# Editing a nanobody against a Dyadobacter response regulator

The target is a response regulator transcription factor from an unclassified Dyadobacter, possibly just one domain of it.

Target: MFTKREHEVLMLIGKGYNSAVIAEKLFISLETIRKHRANINKKLRQLGAEDVKLNVFAIRYANLNRSTT

Starting nanobody, numbered sequentially: QVQLQESGGGLVQAGGSLRLSCAASGRGFDTYNMGWFRQAPGKEREFVAAVFVILDKTYYADSVKGRFTISRDNAKNTVFLQMNSLKPEDTAVYYCAGIDAHNFRITVSNIDYWGKGTQVTVSS

This is the structural model for those sequences.
């Protein structure tokens, strides 16, 4: 469902990194990060989850083993 | 890594109700999206319902919407399927299914873990 790059972006957002740091870690531009975030939001809409903010989703995505969240 | 065991199947008259349970053993139950599939004689296994961990949302096949409710109890490592207003066409073996929570495509080919199945028979 999510691409390898989208997965990497989600994991890093969920670990608390801002876009500038994510761009550096992945060797991509801020514009490319914006494109990945837009594509992630599109997929969330397709899943009926547009009410879930991307950062909240990313925290849950990256921290899956946390109790009851 | 996880083992799934269904229970609660049986014979019920049309219009009746059943509640299926799926007990998970092993570690990491809360890291799997859980769902139910069913297979009628001579047919392919088909999606019934799913509950997603990360999204905390439920999804249903059109044929069961409004009649079936999926739920999960993470404290008990159990997923349920409440089946109301049962019809003879609901007759099938019902399978519990688990897939990695990062995978949002719940299809037969993507399922990581299957239960053994429980028979549901709805008589006229």
């Amino acid at each position: 469902m999510f691409t390898k790059r989208e997965h990497e972006v989600l994991m890093l957002i969920g670990k608390g990194y801002n876009s500038a740091v994510i761009a550096e870690k992945l060797f991509i531009s801020l514009e490319t990060i914006r494109k990945h975030r837009a594509n992630i939001n599109k997929k969330l809409r397709q899943l009926g989850a547009e009410d879930v903010k991307l950062n909240v989703f990313a925290i849950r995505y990256a921290n899956l083993n946390r109790s009851t969240t | 890594q996880v083992q799934l065991q269904e229970s609660g199947g049986g014979l019920v008259q049309a219009g009746g109700s059943l509640r299926l349970s799926c007990a998970a053993s092993g570690r990491g139950f809360d890291t799997y999206n859980m769902g139910w599939f069913r297979q009628a004689p001579g047919k392919e296994r088909e999606f019934v319902a799913a509950v997603f961990v990360i999204l905390d949302k439920t999804y249903y096949a059109d044929s069961v919407k409004g009649r079936f409710t999926i739920s999960r109890d993470n404290a008990k490592n159990t997923v349920f399927l409440q089946m109301n207003s049962l019809k003879p066409e609901d007759t099938a073996v019902y399978y519990c299914a688990g897939i990695d929570a990062h995978n949002f495509r719940i299809t037969v080919s993507n399922i990581d873990y299957w239960g053994k199945g429980t028979q549901v028979t709805v008589s006229s």

All structures and binding outcomes here are computational predictions, and none has been measured.

## The CDR2 loop and its neighbours

Q: If I introduce D30Y, I54D and L55I, does predicted binding go down?

A: Yes, it drops sharply. In the starting binder, Ile54 rests against target Phe57, Arg60, Tyr61 and Leu64, and Leu55 against target Leu47, Ala49 and Phe57. Binder Asp30 only grazes target Leu64. The mutant has no reliable placement, plausibly because aspartate brings charge onto a largely nonpolar patch.

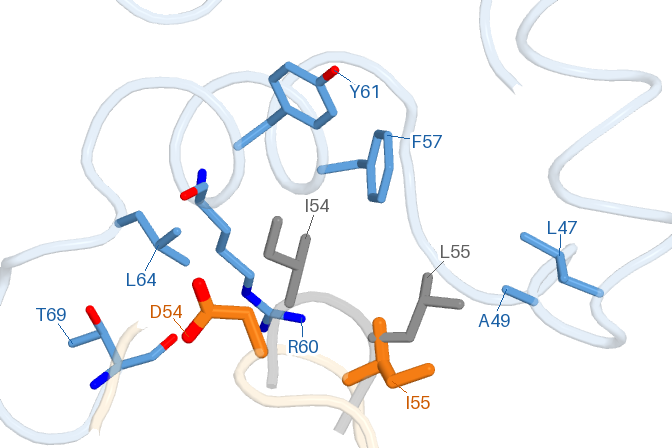
I54D and L55I, laid onto the earlier pose near target Phe57 and Arg60, with old side chains gray, new ones orange and target residues blue. In every panel, a dashed line is a polar contact in that particular model; the text counts only contacts that most of the models share.

Q: How would I54V with H102F change the interaction?

A: It is predicted to weaken. Binder His102 lies against target Tyr61 and Leu64 and hydrogen-bonds to the Tyr61 backbone. Phenylalanine's side chain cannot make that bond, and valine shortens the binder's reach at 54. With the mutant's pose uncertain, either could matter.

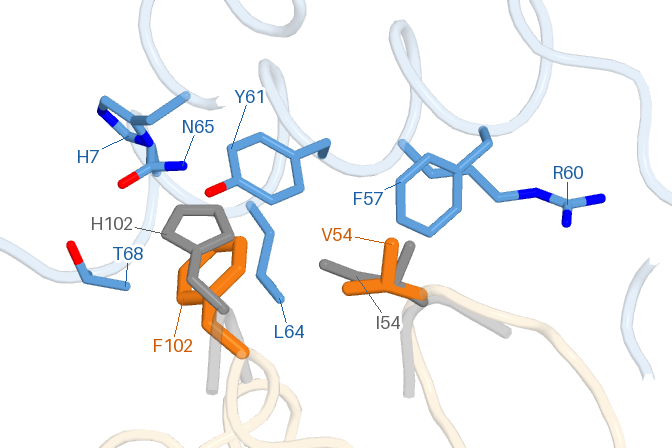
I54V and H102F near target Phe57, Tyr61 and Leu64.

Q: Does the I54V, K57D, F104G mutant outperform the starting design?

A: No, its modelled binding is far worse, with no dependable pose. Binder Lys57 forms a salt bridge with target Asp51 and a hydrogen bond to the target's Gly48 backbone, so aspartate would face a like charge. Glycine removes the binder ring that covers target Phe2, Leu47, Phe57 and Tyr61.

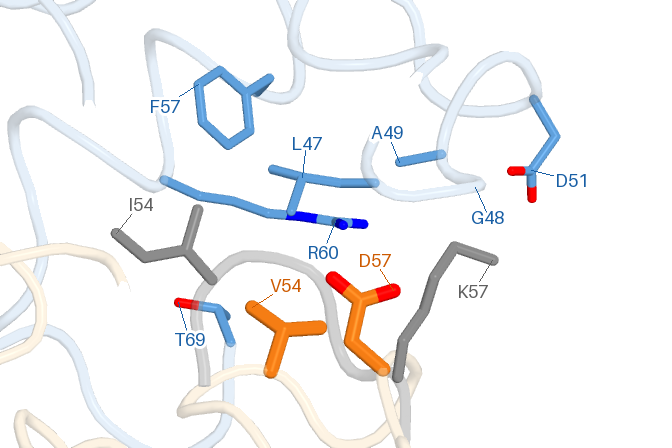
I54V and K57D, laid onto the earlier pose near target Gly48, Asp51 and Phe57.

Q: If I make D30G and L55R, does binding fall?

A: Yes, the prediction falls steeply, and the pose is unresolved. Binder Asp30 has little contact to lose, so the likelier cause is charged arginine replacing leucine among nonpolar target residues.

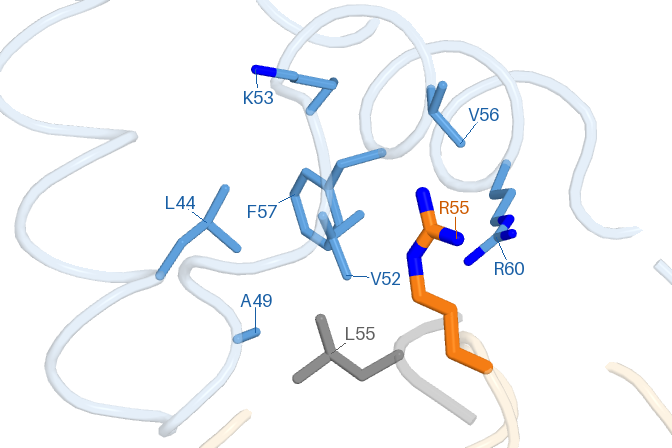
L55R, laid onto the earlier pose near target Ala49, Phe57 and Arg60.

Q: What would F52N and K57L do to the interaction?

A: They are expected to weaken it. Binder Phe52 has no consistent target contact, while leucine at 57 cannot pair with target Asp51. Losing that salt bridge may be responsible, but there is no trustworthy pose to check.

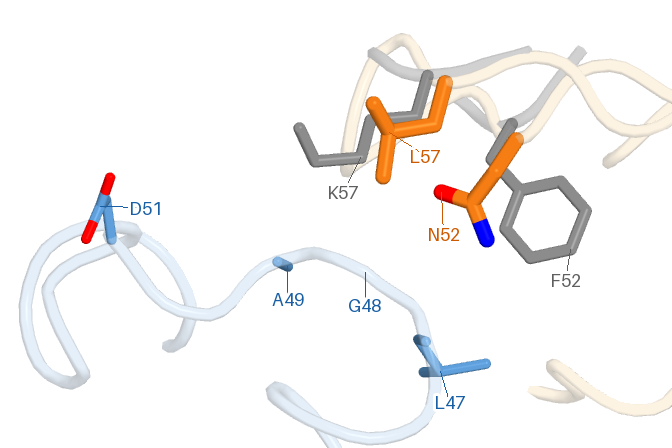
K57L and F52N near target Leu47, Gly48 and Asp51.

## CDR3 and the contacts around target Arg60

Q: Is it correct that T58A with H102F outperforms the starting design?

A: Yes, predicted binding improves, and both edits carry forward. Binder Phe102 gives up histidine's hydrogen bond but still meets target Tyr61 and Leu64, and adds Asn65. Binder position 58 makes no lasting contact before or after. Elsewhere, target Arg60 gains a backbone hydrogen bond with binder Leu55 and a salt bridge with binder Asp56, while binder Thr31, Leu55 and Lys57 each lose some packing.

A nonpolar ring may suit this target helix, which casts suspicion on valine in the earlier I54V, H102F pair. However, H102F is never tested alone.

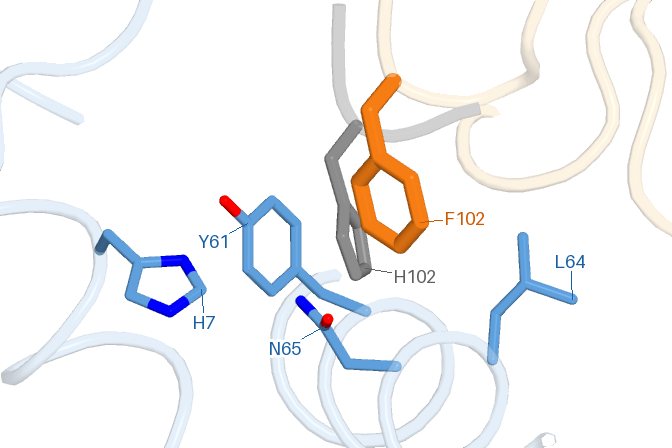
H102F beside target Tyr61, Leu64 and Asn65.

Q: If I add T31D, Y59T and F104W, does binding go down?

A: Yes, computed binding drops far below the best design so far, with no settled pose. Binder Phe104 sits among target Met1, Phe2, Leu47 and Phe57, where tryptophan may be too large. Threonine probably cannot reach target Leu47 as binder Tyr59 does. Binder Thr31 only brushes target Leu64.

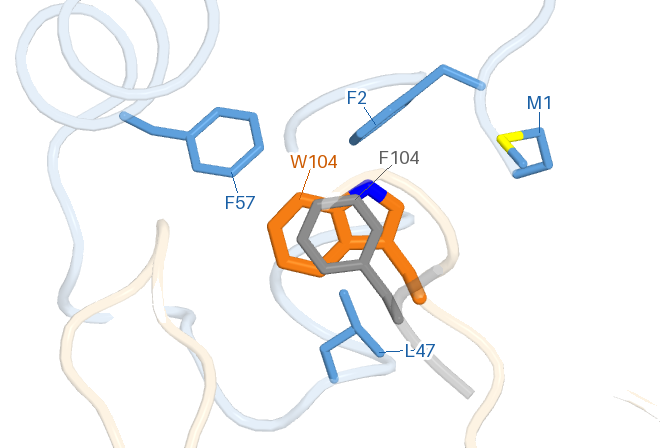
F104W among target Met1, Phe2, Leu47 and Phe57.

Q: How would D56G and D100S change the interaction?

A: They are predicted to strengthen it, and both are kept. Binder Gly56 loses the salt bridge and hardly reaches target Arg60, while position 100 has no regular contact either way. The contacts do not explain this gain.

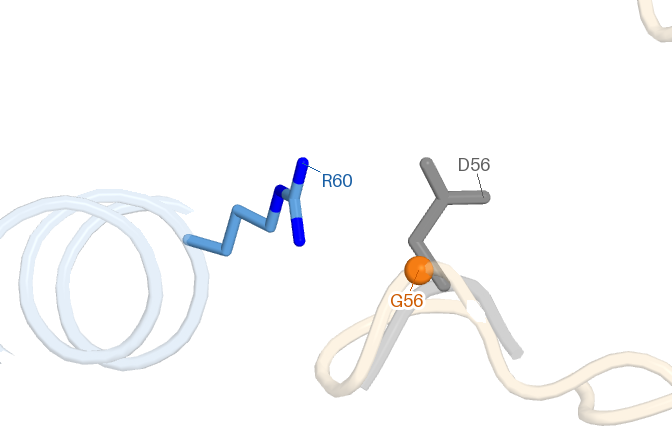
D56G beside target Arg60.

## The nonpolar patch around target Leu47 and Phe57

Q: Does the D30S, Y59F, I99V mutant outperform the best design so far?

A: It does in the prediction, and all three edits stay. Binder Phe59 loses tyrosine's hydrogen bond to the target's Leu47 backbone but lies against Leu47 and Gly48. Binder Lys57 regains its hydrogen bond to target Gly48 and leaves target Val52. Binder Ser30 skims target Leu64, and Val99 makes no persistent contact. The tyrosine hydroxyl seems dispensable, though no single edit can take the credit.

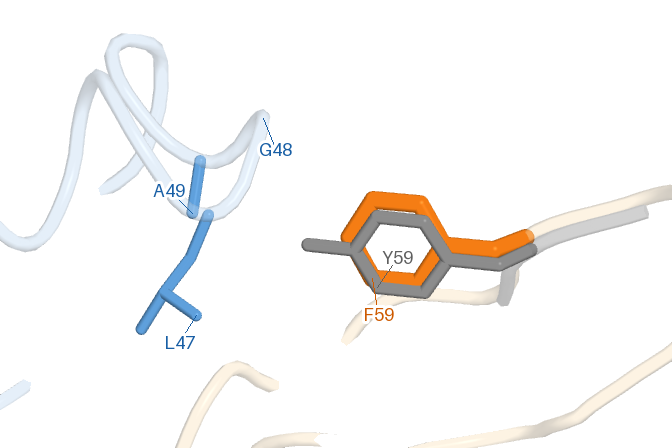
Y59F beside target Leu47, Gly48 and Ala49.

Q: If I introduce I54M and L55W, does binding drop?

A: Yes, modelled binding drops heavily. Binder Ile54 and Leu55 both touch target Phe57 and make backbone hydrogen bonds to target Arg60. Longer or bulkier side chains may dislodge this arrangement, although the mutant cannot be placed reliably.

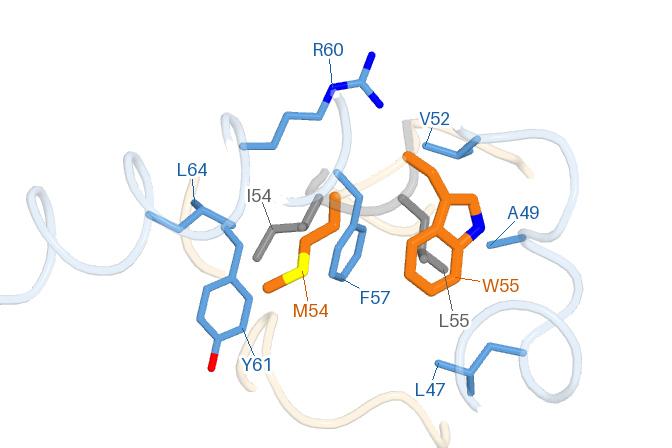
L55W and I54M near target Phe57, Arg60 and Tyr61.

Q: How would T31F and F104L affect the interaction?

A: They are predicted to weaken it greatly. Binder Phe31 now meets target Leu64 and Ser67, and binder Ala101 also reaches Leu64. But binder Leu104 keeps only target Phe2 and Leu47, losing Met1 and Phe57, and binder Phe102 comes off target Tyr61. Extra contact at the rim apparently cannot replace this central packing.

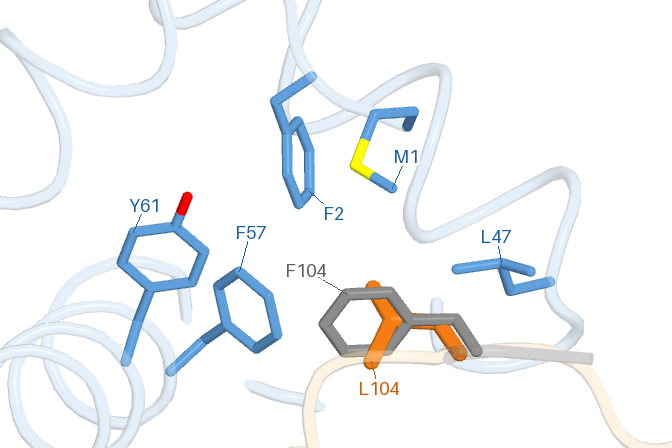
F104L near target Met1, Phe2, Leu47 and Phe57.

Q: Is it correct that I54V with L55I beats the best design so far?

A: No, its computed binding is far poorer and its pose uncertain. Both side chains stay nonpolar, but valine is shorter and isoleucine branches closer to the backbone than leucine. The fit around target Phe57 seems to depend on shape too.

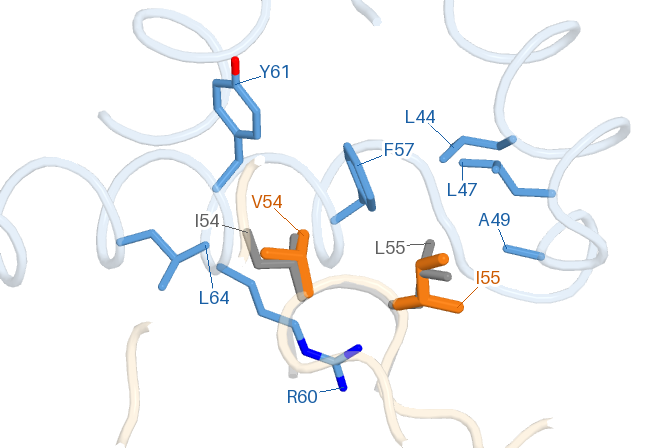
I54V and L55I near target Leu47, Phe57 and Arg60.

Q: If I try I54L and L55K, does binding go down?

A: Yes, a large drop is predicted, with no convincing pose. Leucine moves the branch point at binder position 54, and lysine brings positive charge near target Phe57 and Arg60. Either could spoil the fit.

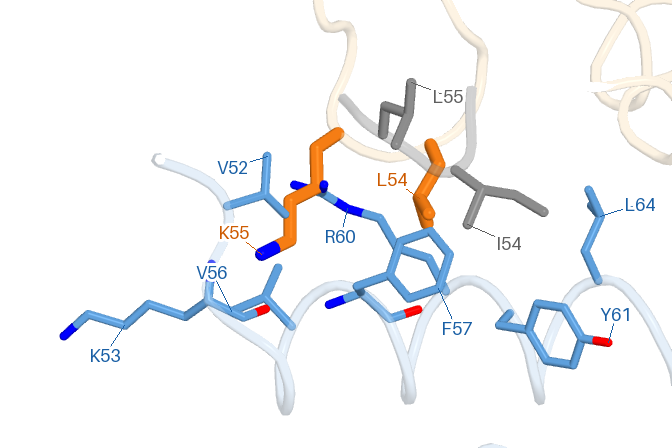
I54L and L55K, laid onto the earlier pose near target Lys53, Phe57 and Arg60.

Q: What would L55W and F102W do to the interaction?

A: They are expected to weaken it severely. One tryptophan replaces the leucine on target Phe57, the other the ring along target Tyr61, Leu64 and Asn65. Crowding is plausible, but the pose is too uncertain to show it.

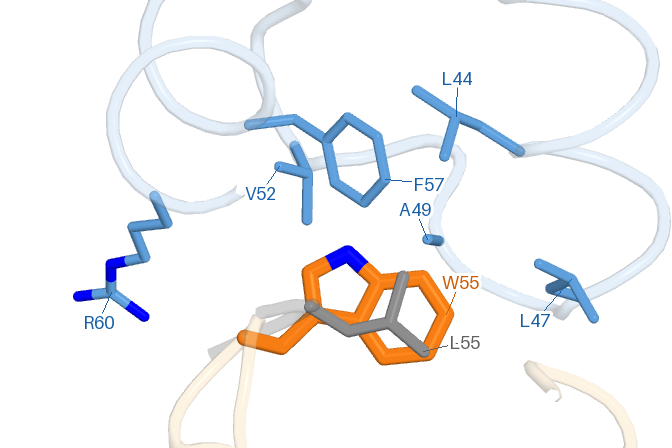
L55W near target Leu47, Phe57 and Arg60.

## Binder position 56 and the surrounding interface

Q: Does S30D with G56R outperform the best design so far?

A: No, predicted performance is on par, and neither edit is kept. Binder Arg56 rests against target Arg60 despite their like charges, and Asp30 grazes target Leu64 as serine does. Binder Leu55 gains target Ala49, while binder Phe59 loses target Leu47. These changes may cancel out.

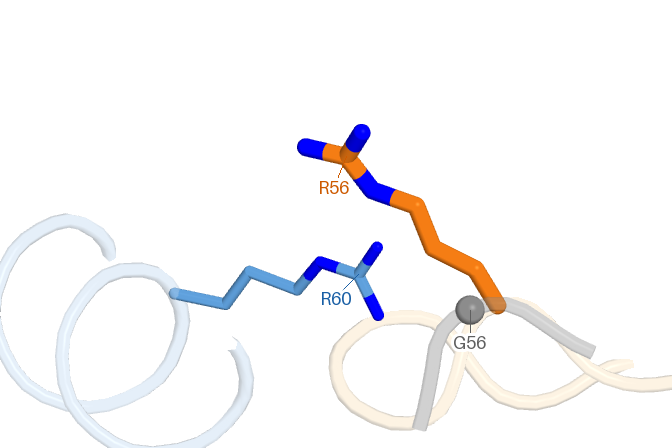
G56R beside target Arg60.

Q: If I introduce G56N and F104Y, does binding fall?

A: Yes, the prediction falls a long way, leaving no clear pose. Since binder position 56 can accept arginine, suspicion rests more on tyrosine, whose hydroxyl would enter the target's nonpolar pocket.

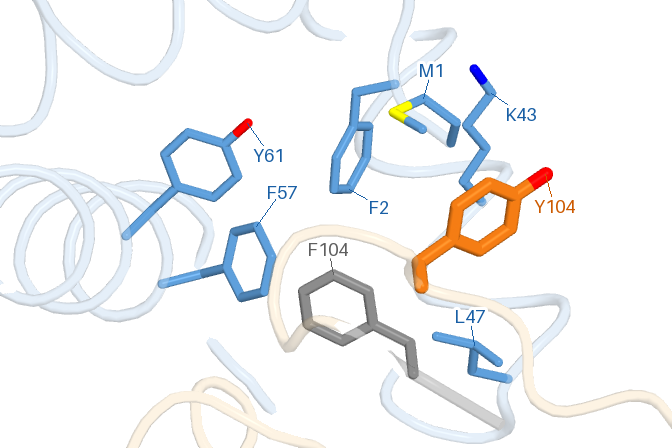
F104Y among target Met1, Phe2, Leu47 and Phe57.

Q: How would G56T, K57L and F104L change the interaction?

A: Modelled binding becomes much weaker, and the placement is unreliable. The binder loses both the charge that pairs with target Asp51 and the ring that reaches target Met1 and Phe57. Both losses could contribute, as could branched threonine replacing flexible glycine.

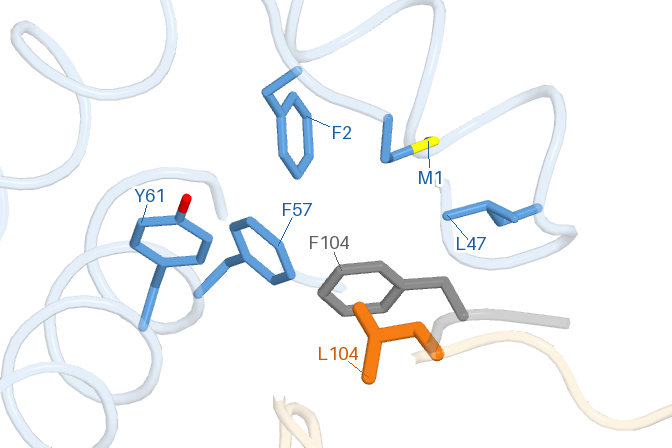
F104L, laid onto the earlier pose near target Met1, Phe2, Leu47 and Phe57.

## The whole interface

The best design overall carries D30S, D56G, T58A, Y59F, I99V, D100S and H102F. It is predicted to bind far better than the start, with moderate confidence in its modelled interface.

Final design: QVQLQESGGGLVQAGGSLRLSCAASGRGFSTYNMGWFRQAPGKEREFVAAVFVILGKAFYADSVKGRFTISRDNAKNTVFLQMNSLKPEDTAVYYCAGVSAFNFRITVSNIDYWGKGTQVTVSS

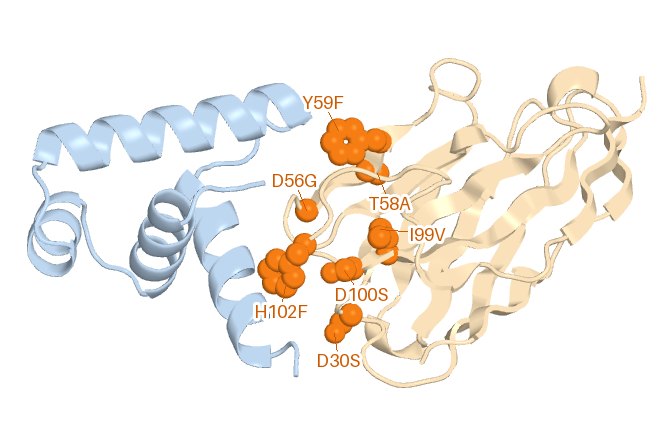
The final complex, with the target pale blue, the binder pale orange and side chains that differ from the start as orange spheres.

The predictions favor closely fitted nonpolar side chains. In the binder's CDR2, that means Ile54 and Leu55 on target Phe57, with backbone hydrogen bonds to target Arg60, and Phe59 on target Leu47 and Gly48. Binder Lys57 adds a positive charge opposite target Asp51. In CDR3, they favor Phe102 along target Tyr61, Leu64 and Asn65, and Phe104 among target Met1, Phe2, Leu47 and Phe57.

Binder positions 30 and 56 appear more tolerant. The predictions discourage charge, extra bulk or altered branching at 54 and 55, loss of the positive charge at 57, and replacement of Phe104. Every mutant touching those four positions fares worse, though always alongside other edits, so their individual roles remain inferences.